# Reading an antibody interface with a UBP-type domain

Let's begin with a tryptophan. It sits on a strand of our target, a UBP-type domain-containing protein, just ahead of a loop carrying phenylalanine, valine and aspartate. Facing it is an antibody Fv, whose variants we rank one after another. Nobody has measured binding here: every structure and outcome is a computed prediction.

Here is the target: MRECPHAAELPRPEPTPLSETCPECAADGTHPVQLRLCLLCGHVGCCDSSAGQHATKHFKDTGHPVMRTFEPGEKWRWCFVDGSIV

And here is the starting Fv: VH: EVQLVESGAEVKKPGSSVKVSCKASGDSFNNLIISWVRQAPGQGLEWMGGIMPTFDKTNYAQKFQGRVTITADESTSTAYMELSSLRSEDTAVYYCARIEFYDTGSSPMTIAMDVWGQGTTVTVSS VL: QSALTQPASVSGSLGQSVTISCTGSSSDIGDYNSVSWYQQHPGKAPNLMIYDSNRASGVSNRFSGSKSGNTASLTISGLQAEDEADYYCSSSGNHLGWVFGGGTKLTVL

Predicted complex (target, then binder):
């Protein structure tokens, strides 16, 4: 299986989360349904079931290609550029 | 809300090329991802390829590799699909569509073609 | 591309329900593959109706999507005349590759 080049180039160790929850949701007064962690910069954003959709917006704004779930008990990473779990 | 507007109908001779444009307009245009889908008369939908302009990343269906070139100009919010060495069986309606991501939490990521252009009819006749 | 299998046609009477199936391999329709459904009226572009089990914006709650094993299903309840159209399933998994089913013509009797 060929490794995703964007996952291969991620910081090691992964970035420290910049916050415990989605700061954009806090600023907007909205509720994050689930959280995501940007593996390039540590941004914590909300999933698309949330009103703000801040994790996807973070990708659209920055181009940072890989995020992971930031929910307890879940283990997955997503690469927006490859359109796959990585 | 994003809208996709395609260029006008084309009539082409076999062996020539066609280049169809797809201009995006609307409220949000960051990291636009465009896919191209064609439909021959009376036939189903057939994916051709797509582009993520910000990353200069293209992906082509194997059937079209070598004949299709997909490009984009982010400054004009326009994607292009060029199909070369045209044959009569390339007669079809060519659609562009935006790919959108849906991180709904019930599955890690859902993706779909949520906005479609009106279609460009390309007729290849001898 | 992997084939997705849809029935060529289905029919139902006004006010009834129909289900359109879309069957693929486990690599095309599995737990992590994204399946979506598109409606196409004659002479018009396709419209996104369902992505996995969610309705696209503006889509009637008469439309629902589900997946079990290697089969995705589109269910349309309370059939109306305007539901008469072609319906395509599609799958996208790894690497942003796409495949469409062959399409199903829905006739409303």
């Amino acid at each position: 299986m060929r490794e995703c080049p964007h996952a291969a180039e991620l910081p090691r160790p992964e970035p420290t989360p910049l916050s415990e929850t989605c700061p954009e949701c806090a600023a907007d007064g909205t509720h994050p349904v689930q959280l995501r962690l940007c593996l390039l910069c540590g941004h914590v954003g909300c999933c698309d079931s949330s009103a703000g959709q801040h994790a996807t917006k973070h990708f659209k704004d920055t181009g940072h290609p890989v995020m992971r779930t930031f929910e307890p008990g879940e283990k997955w990473r997503w690469c927006f550029v490859d359109g796959s779990i990585v | 809300e994003v809208q996709l507007v395609e260029s006008g109908a084309e009539v082409k001779k076999p062996g020539s090329s066609v280049k169809v444009s797809c201009k995006a307009s609307g409220d949000s245009f960051n990291n636009l991802i465009i896919s191209w889908v064609r439909q021959a008369p009376g036939q189903g939908l057939e994916w051709m390829g797509g582009i993520m302009p910000t990353f200069d990343k293209t992906n082509y269906a194997q059937k079209f590799q070598g004949r299709v070139t997909i490009t984009a100009d982010e400054s004009t919010s326009t994607a292009y699909m060029e199909l070369s060495s045209l044959r009569s069986e390339d007669t079809a309606v060519y659609y562009c569509a935006r790919i959108e991501f849906y991180d709904t939490g019930s599955s890690p990521m859902t993706i779909a073609m949520d906005v479609w252009g009106q279609g460009t009819t390309v007729t290849v006749s001898s | 591309q992997s084939a997705l299998t849809q029935p060529a046609s289905v029919s139902g009477s006004l006010g009834q329900s129909v289900t359109i199936s879309c069957t693929g391999s486990s690599s095309d329709i599995g737990d992590y593959n994204s399946v979506s459904w598109y409606q196409q009226h004659p002479g018009k572009a396709p419209n996104l109706m369902i992505y996995d089990s969610n309705r696209a914006s503006g889509v009637s709650n008469r439309f629902s999507g589900s997946k079990s094993g290697n089969t995705a299903s589109l269910t349309i309840s309370g059939l109306q005349a305007e539901d008469e159209a072609d319906y395509y399933c599609s799958s996208s998994g790894n690497h942003l590759g796409w495949v469409f089913g062959g399409g199903t013509k829905l006739t409303v009797l």

Binder residues carry HC or LC, for heavy or light chain; all others are the target's. Numbering is sequential along each chain.

## HC M52Y and HC T110S

HC Met52, in CDR-H2, rests against Val81, while HC Thr110, in CDR-H3, has no lasting target contact. The M52Y/T110S candidate is predicted to bind far more strongly than the start, and becomes the current lead.

HC Tyr52 still meets Val81, HC Ser110 stays uninvolved, and the HC Gly105 backbone gains a hydrogen bond to Gln34. A rigid ring may cover valine better than flexible methionine, but we cannot credit either replacement alone.

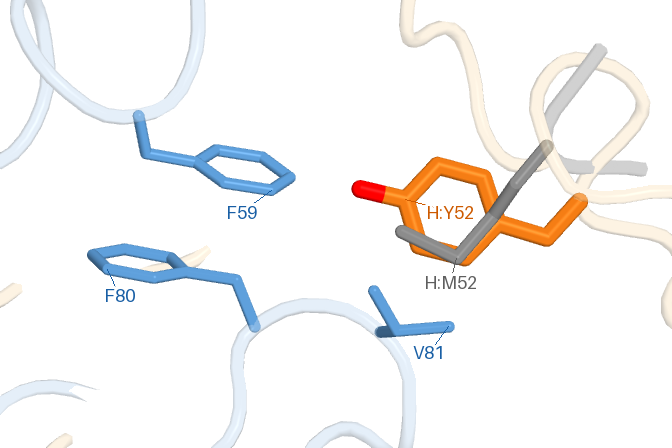
HC M52Y, with the old side chain gray, the new one orange, and target Phe59, Phe80 and Val81 blue. These views use one predicted model apiece and draw its polar contacts as dashes; the text goes by what most predictions agree on, which may be fewer bonds.

## HC K57N and HC G105A

HC Lys57, in CDR-H2, forms a salt bridge with Asp82; HC Gly105, in CDR-H3, makes that bond to Gln34. In this binder, the pair is predicted to reduce binding, so we leave it behind.

HC Asn57 loses the bridge. HC Ala105 touches Gln34 and bonds to Ser49, which HC Thr104 releases. Perhaps the loop prefers glycine's flexibility, though the effects are entangled.

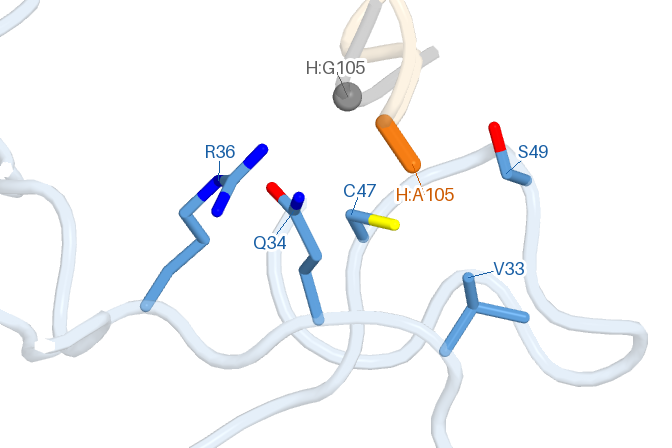
HC G105A beside target Gln34, Arg36 and Ser49.

## HC G105S and HC I111Y

We vary the glycine by Gln34 again, along with HC Ile111, a CDR-H3 residue lying against Trp78. The prediction: likely a poorer binder than the current lead.

HC Ser105 trades the Gln34 bond for one to Ser49, and HC Tyr111 keeps Trp78 while reaching Gly83. Meanwhile, HC Tyr52 loses Val81. The added bulk may displace neighbouring contacts.

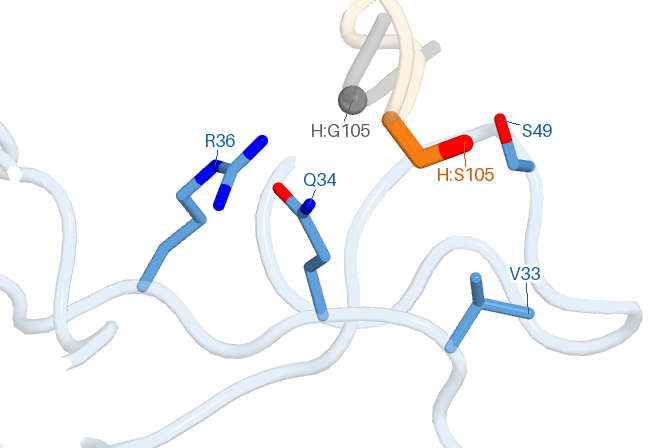
HC G105S near target Val33, Gln34, Arg36 and Ser49.

## LC H95W

Over in CDR-L3, LC His95 pairs backbone to backbone with Asp82. The H95W candidate shows stronger predicted binding than the current lead, and we carry it forward.

LC Trp95 keeps that pairing, lies across Trp78, Phe80, Asp82 and Gly83, and hydrogen-bonds to the backbone of Phe80 and Val81. In this setting, a ring with an NH donor seems to suit a patch that mixes aromatics with exposed backbone.

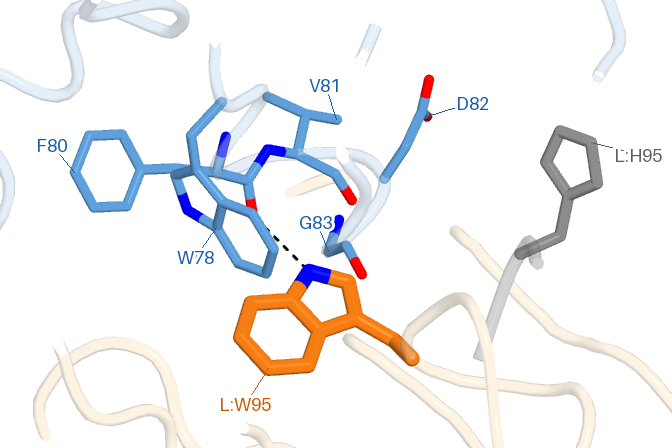
LC H95W with target Trp78 and Phe80 through Gly83, the old binder overlaid on the new pose.

## HC A112G

HC Ala112, in CDR-H3, makes no steady contact with the target. In this binder, A112G is expected to reduce binding, so alanine stays.

The glycine makes none either, but HC Tyr102 gains Asp48 and HC Met109 loses Trp76. Removing a methyl group may reshape the loop; the contacts alone don't explain the result.

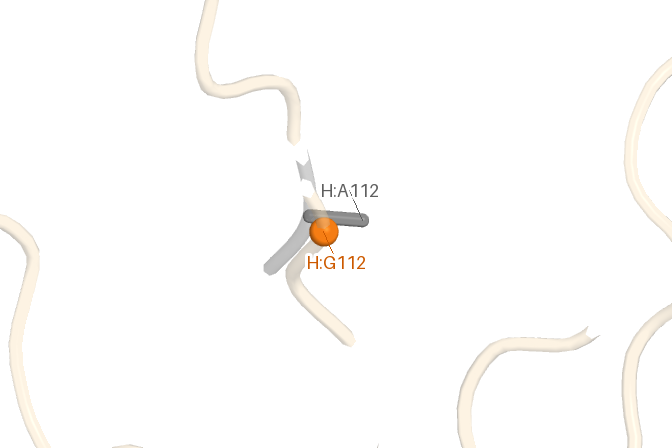
HC A112G, with no target residue close enough to draw.

## HC Y52R

Back to HC Tyr52, which leans on Val81. With Y52R in the binder, the prediction is much poorer binding than the current lead's.

HC Arg52 reaches Phe59 and the Phe80 backbone but gives up Val81, and HC Phe101 loses Thr56 and Phe80. A flexible, charged side chain probably fits this hydrophobic patch badly.

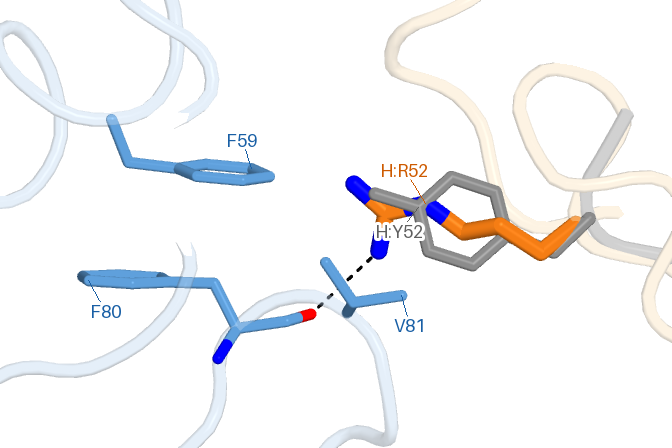
HC Y52R among target Phe59, Phe80 and Val81.

## LC W95D

Recall that LC Trp95 covers Trp78 and the loop from Phe80 to Gly83. The W95D candidate is expected to show weaker binding than the current lead.

LC Asp95 retains only the backbone pairing with Asp82, and puts a negative charge beside that residue's own. Lost coverage and repulsion plausibly both contribute.

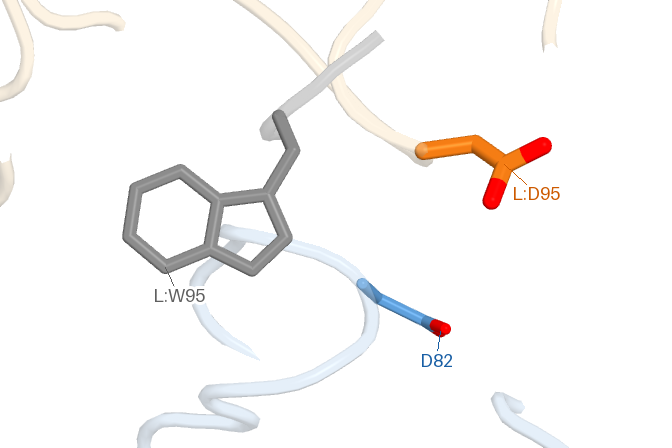
LC W95D beside target Asp82, the old binder overlaid on the new pose.

## HC F101Y and HC A112G

HC Phe101, in CDR-H3, nestles against Thr56 and Phe80; HC Ala112 has no regular partner. In this binder, the two replacements sharply reduce predicted binding.

HC Tyr101 keeps both contacts, and the shifts elsewhere match those of A112G alone. The larger drop therefore points toward the hydroxyl, which may be costly to bury.

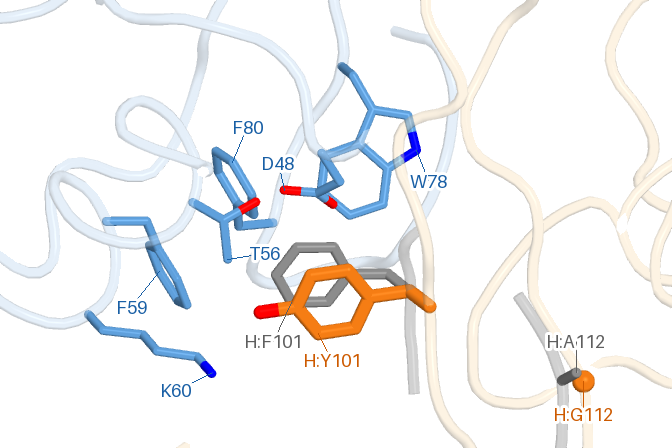
HC F101Y and HC A112G, with target residues including Thr56, Trp78 and Phe80.

## HC N31F and LC Y32H

HC Asn31, in CDR-H1, only grazes Phe59 and Lys60. LC Tyr32, in CDR-L1, contacts Met1 and Ile85. Both replacements together: likely a poorer binder than the current lead, as modelled.

HC Phe31 settles against Phe59, Lys60 and Gly63, but LC His32 has no stable hold on the target. The light-chain loss may outweigh the heavy-chain gain, though neither is tested separately.

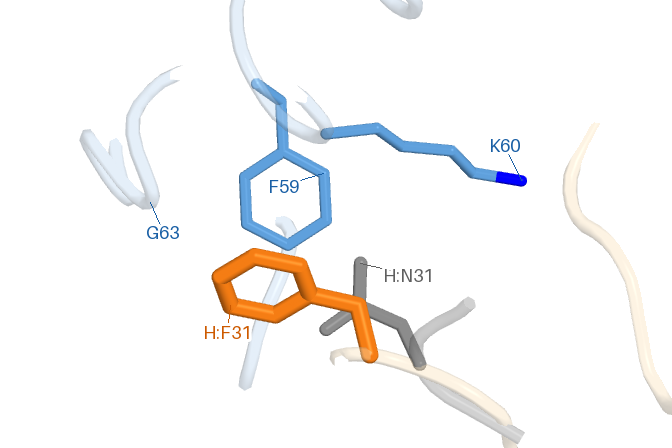
HC N31F facing target Phe59, Lys60 and Gly63.

## HC K57M

HC Lys57 touches Val81 and pairs its charge with Asp82. The K57M candidate is predicted to bind on par with the current lead, and we keep lysine.

HC Met57 merely brushes those residues. The salt bridge apparently adds little, perhaps because water competes for both charges. Its loss alone is thus an unlikely explanation for the earlier K57N/G105A result.

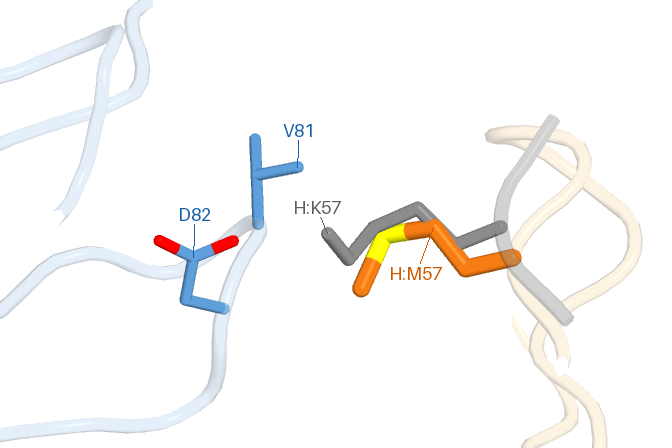
HC K57M next to target Val81 and Asp82.

## HC I111F and LC W95A

HC Ile111 and LC Trp95 both meet Trp78, and the latter also spans Phe80 to Gly83. In this binder, the pair is predicted to reduce binding greatly.

HC Phe111 contacts Trp78 and Gly83, while LC Ala95 manages just a backbone bond to Gly83. The new ring seemingly cannot stand in for the missing one.

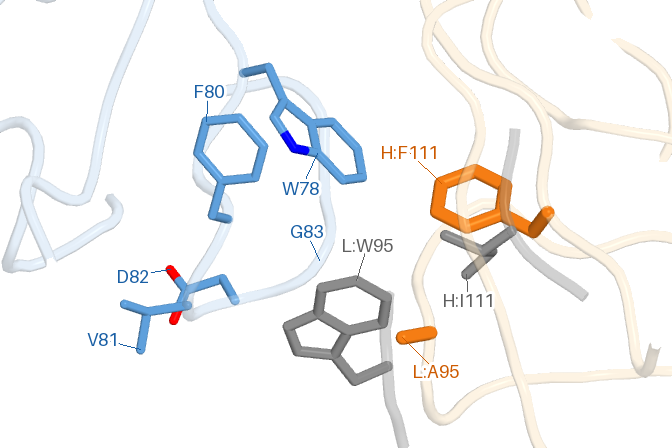
LC W95A and HC I111F around target Trp78 and Phe80 through Gly83.

## HC I111F

Now we change only HC Ile111, the neighbour of Trp78. The prediction for I111F: likely a poorer binder than the current lead.

HC Phe111 still meets Trp78, but HC Met109 loses Met67 and Trp76. Aromatic bulk here may crowd the loop. The drop is smaller than with LC W95A included, suggesting that the alanine carries its own cost.

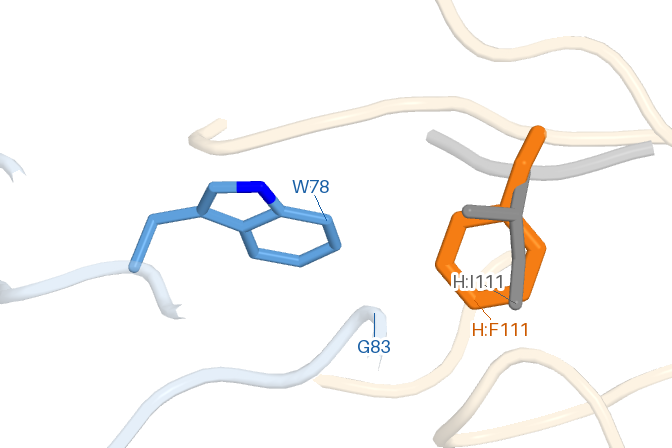
HC I111F beside target Trp78 and Gly83.

## HC A112G and LC W95H

This candidate trims HC Ala112, which has no steady partner, and returns LC Trp95, spread over Trp78 and the adjoining loop, to histidine. It is predicted to show stronger binding than the current lead, and takes its place.

LC His95 touches Asp82 and Gly83 and hydrogen-bonds to their backbone and that of Phe80. HC Gly112 stays off the target, while HC Phe101 gains Phe59.

Notice that each replacement alone ranks below the design with HC Ala112 and LC Trp95. The benefit belongs to the combination, perhaps because a more flexible CDR-H3 lets the smaller ring settle in.

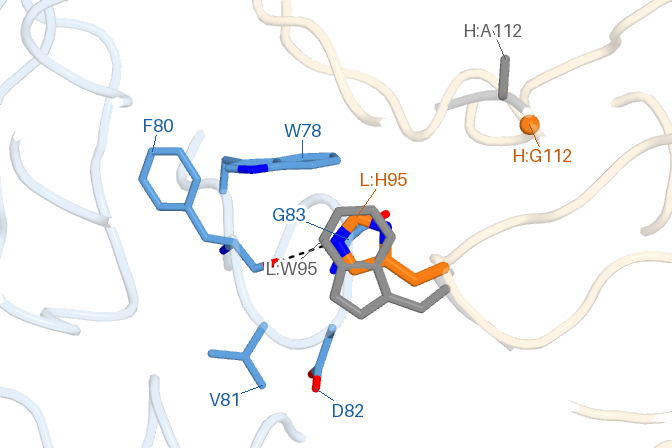
LC W95H and HC A112G with target Trp78 and Phe80 through Gly83.

## LC G93S

LC Gly93, in CDR-L3, skims Gly83 and Ser84. In this binder, G93S leaves predicted binding about the same, so glycine remains.

LC Ser93 skims the same residues. There appears to be room for a small side chain, but little for it to do.

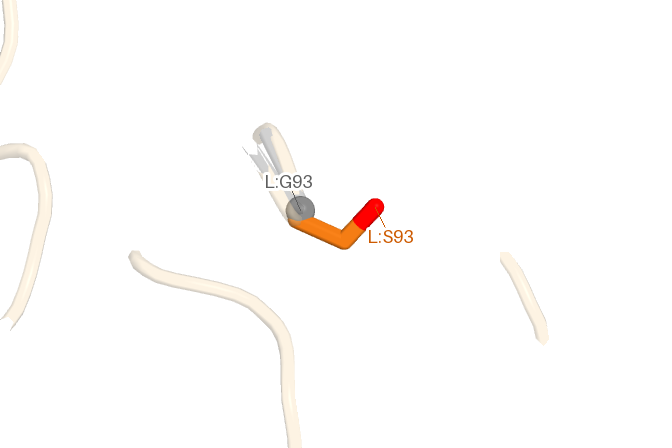
LC G93S, with no target residue near enough to show.

## HC F101N

HC Phe101 now sits among Thr56, Phe59, Trp78 and Phe80. F101N is expected to give a far poorer binder than the current lead.

HC Asn101 keeps only Trp78, and LC His95 loses its bond to Phe80. A small polar amide probably cannot fill this largely aromatic hollow.

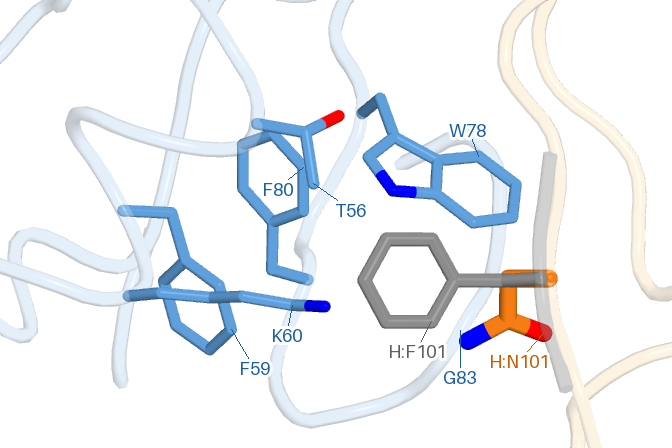
HC F101N amid target Thr56, Phe59, Trp78 and Phe80.

## HC P108Y and LC N94S

HC Pro108, in CDR-H3, rests on Met67, Trp76 and Trp78; LC Asn94, in CDR-L3, lightly touches Asp82 through Ser84. The P108Y/N94S candidate shows weaker predicted binding than the current lead.

HC Tyr108 keeps proline's partners, adds Phe80 and hydrogen-bonds to Thr56, while LC Ser94 stays peripheral. The extra contacts don't explain the decline; losing proline's rigidity might, though neither replacement is isolated.

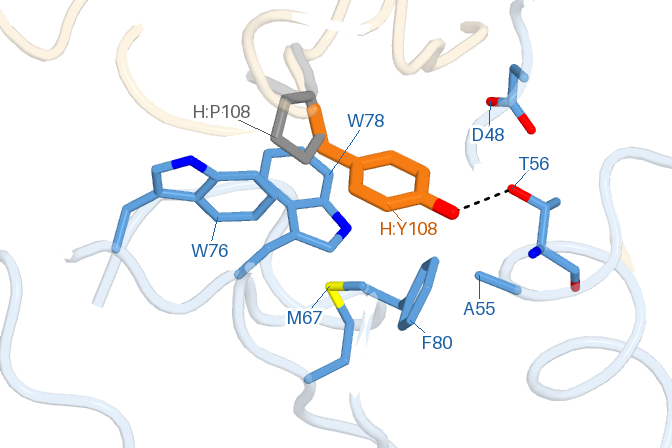
HC P108Y with target Thr56, Met67, Trp76, Trp78 and Phe80.

## HC M52Y, HC T110S and HC A112G together

Our best design overall is the HC A112G/LC W95H candidate, predicted to bind far better than the start, with a confidently modelled interface. It carries HC M52Y, T110S and A112G, and its light chain is back where it began.

Here is its sequence: VH: EVQLVESGAEVKKPGSSVKVSCKASGDSFNNLIISWVRQAPGQGLEWMGGIYPTFDKTNYAQKFQGRVTITADESTSTAYMELSSLRSEDTAVYYCARIEFYDTGSSPMSIGMDVWGQGTTVTVSS VL: QSALTQPASVSGSLGQSVTISCTGSSSDIGDYNSVSWYQQHPGKAPNLMIYDSNRASGVSNRFSGSKSGNTASLTISGLQAEDEADYYCSSSGNHLGWVFGGGTKLTVL

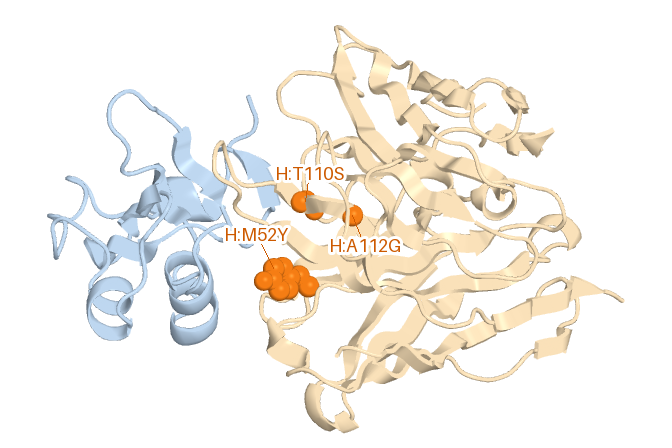
The final complex, target pale blue and binder pale orange, with side chains that differ from the start as orange spheres.

## What this target wants

The predictions favor covering the target's hydrophobic face with well-fitted rings: phenylalanine at HC 101 against Phe59, Trp78 and Phe80, and tyrosine at HC 52, beside HC Phe55, over Phe59 and Val81. HC Pro108 covers Met67, Trp76 and Trp78. HC Asp103 supplies a salt bridge to Arg36, though no candidate varies it.

At LC 95, they favor a ring that can donate hydrogen bonds to the target's backbone: tryptophan with HC Ala112 or, better, histidine with HC Gly112. HC 57 tolerates methionine, and LC 93 serine. Paired replacements suggest, less firmly, keeping HC Gly105 and HC Pro108.

Finally, the predictions argue against arginine at HC 52, added polarity at HC 101, aromatic bulk at HC 111, and aspartate or alanine at LC 95.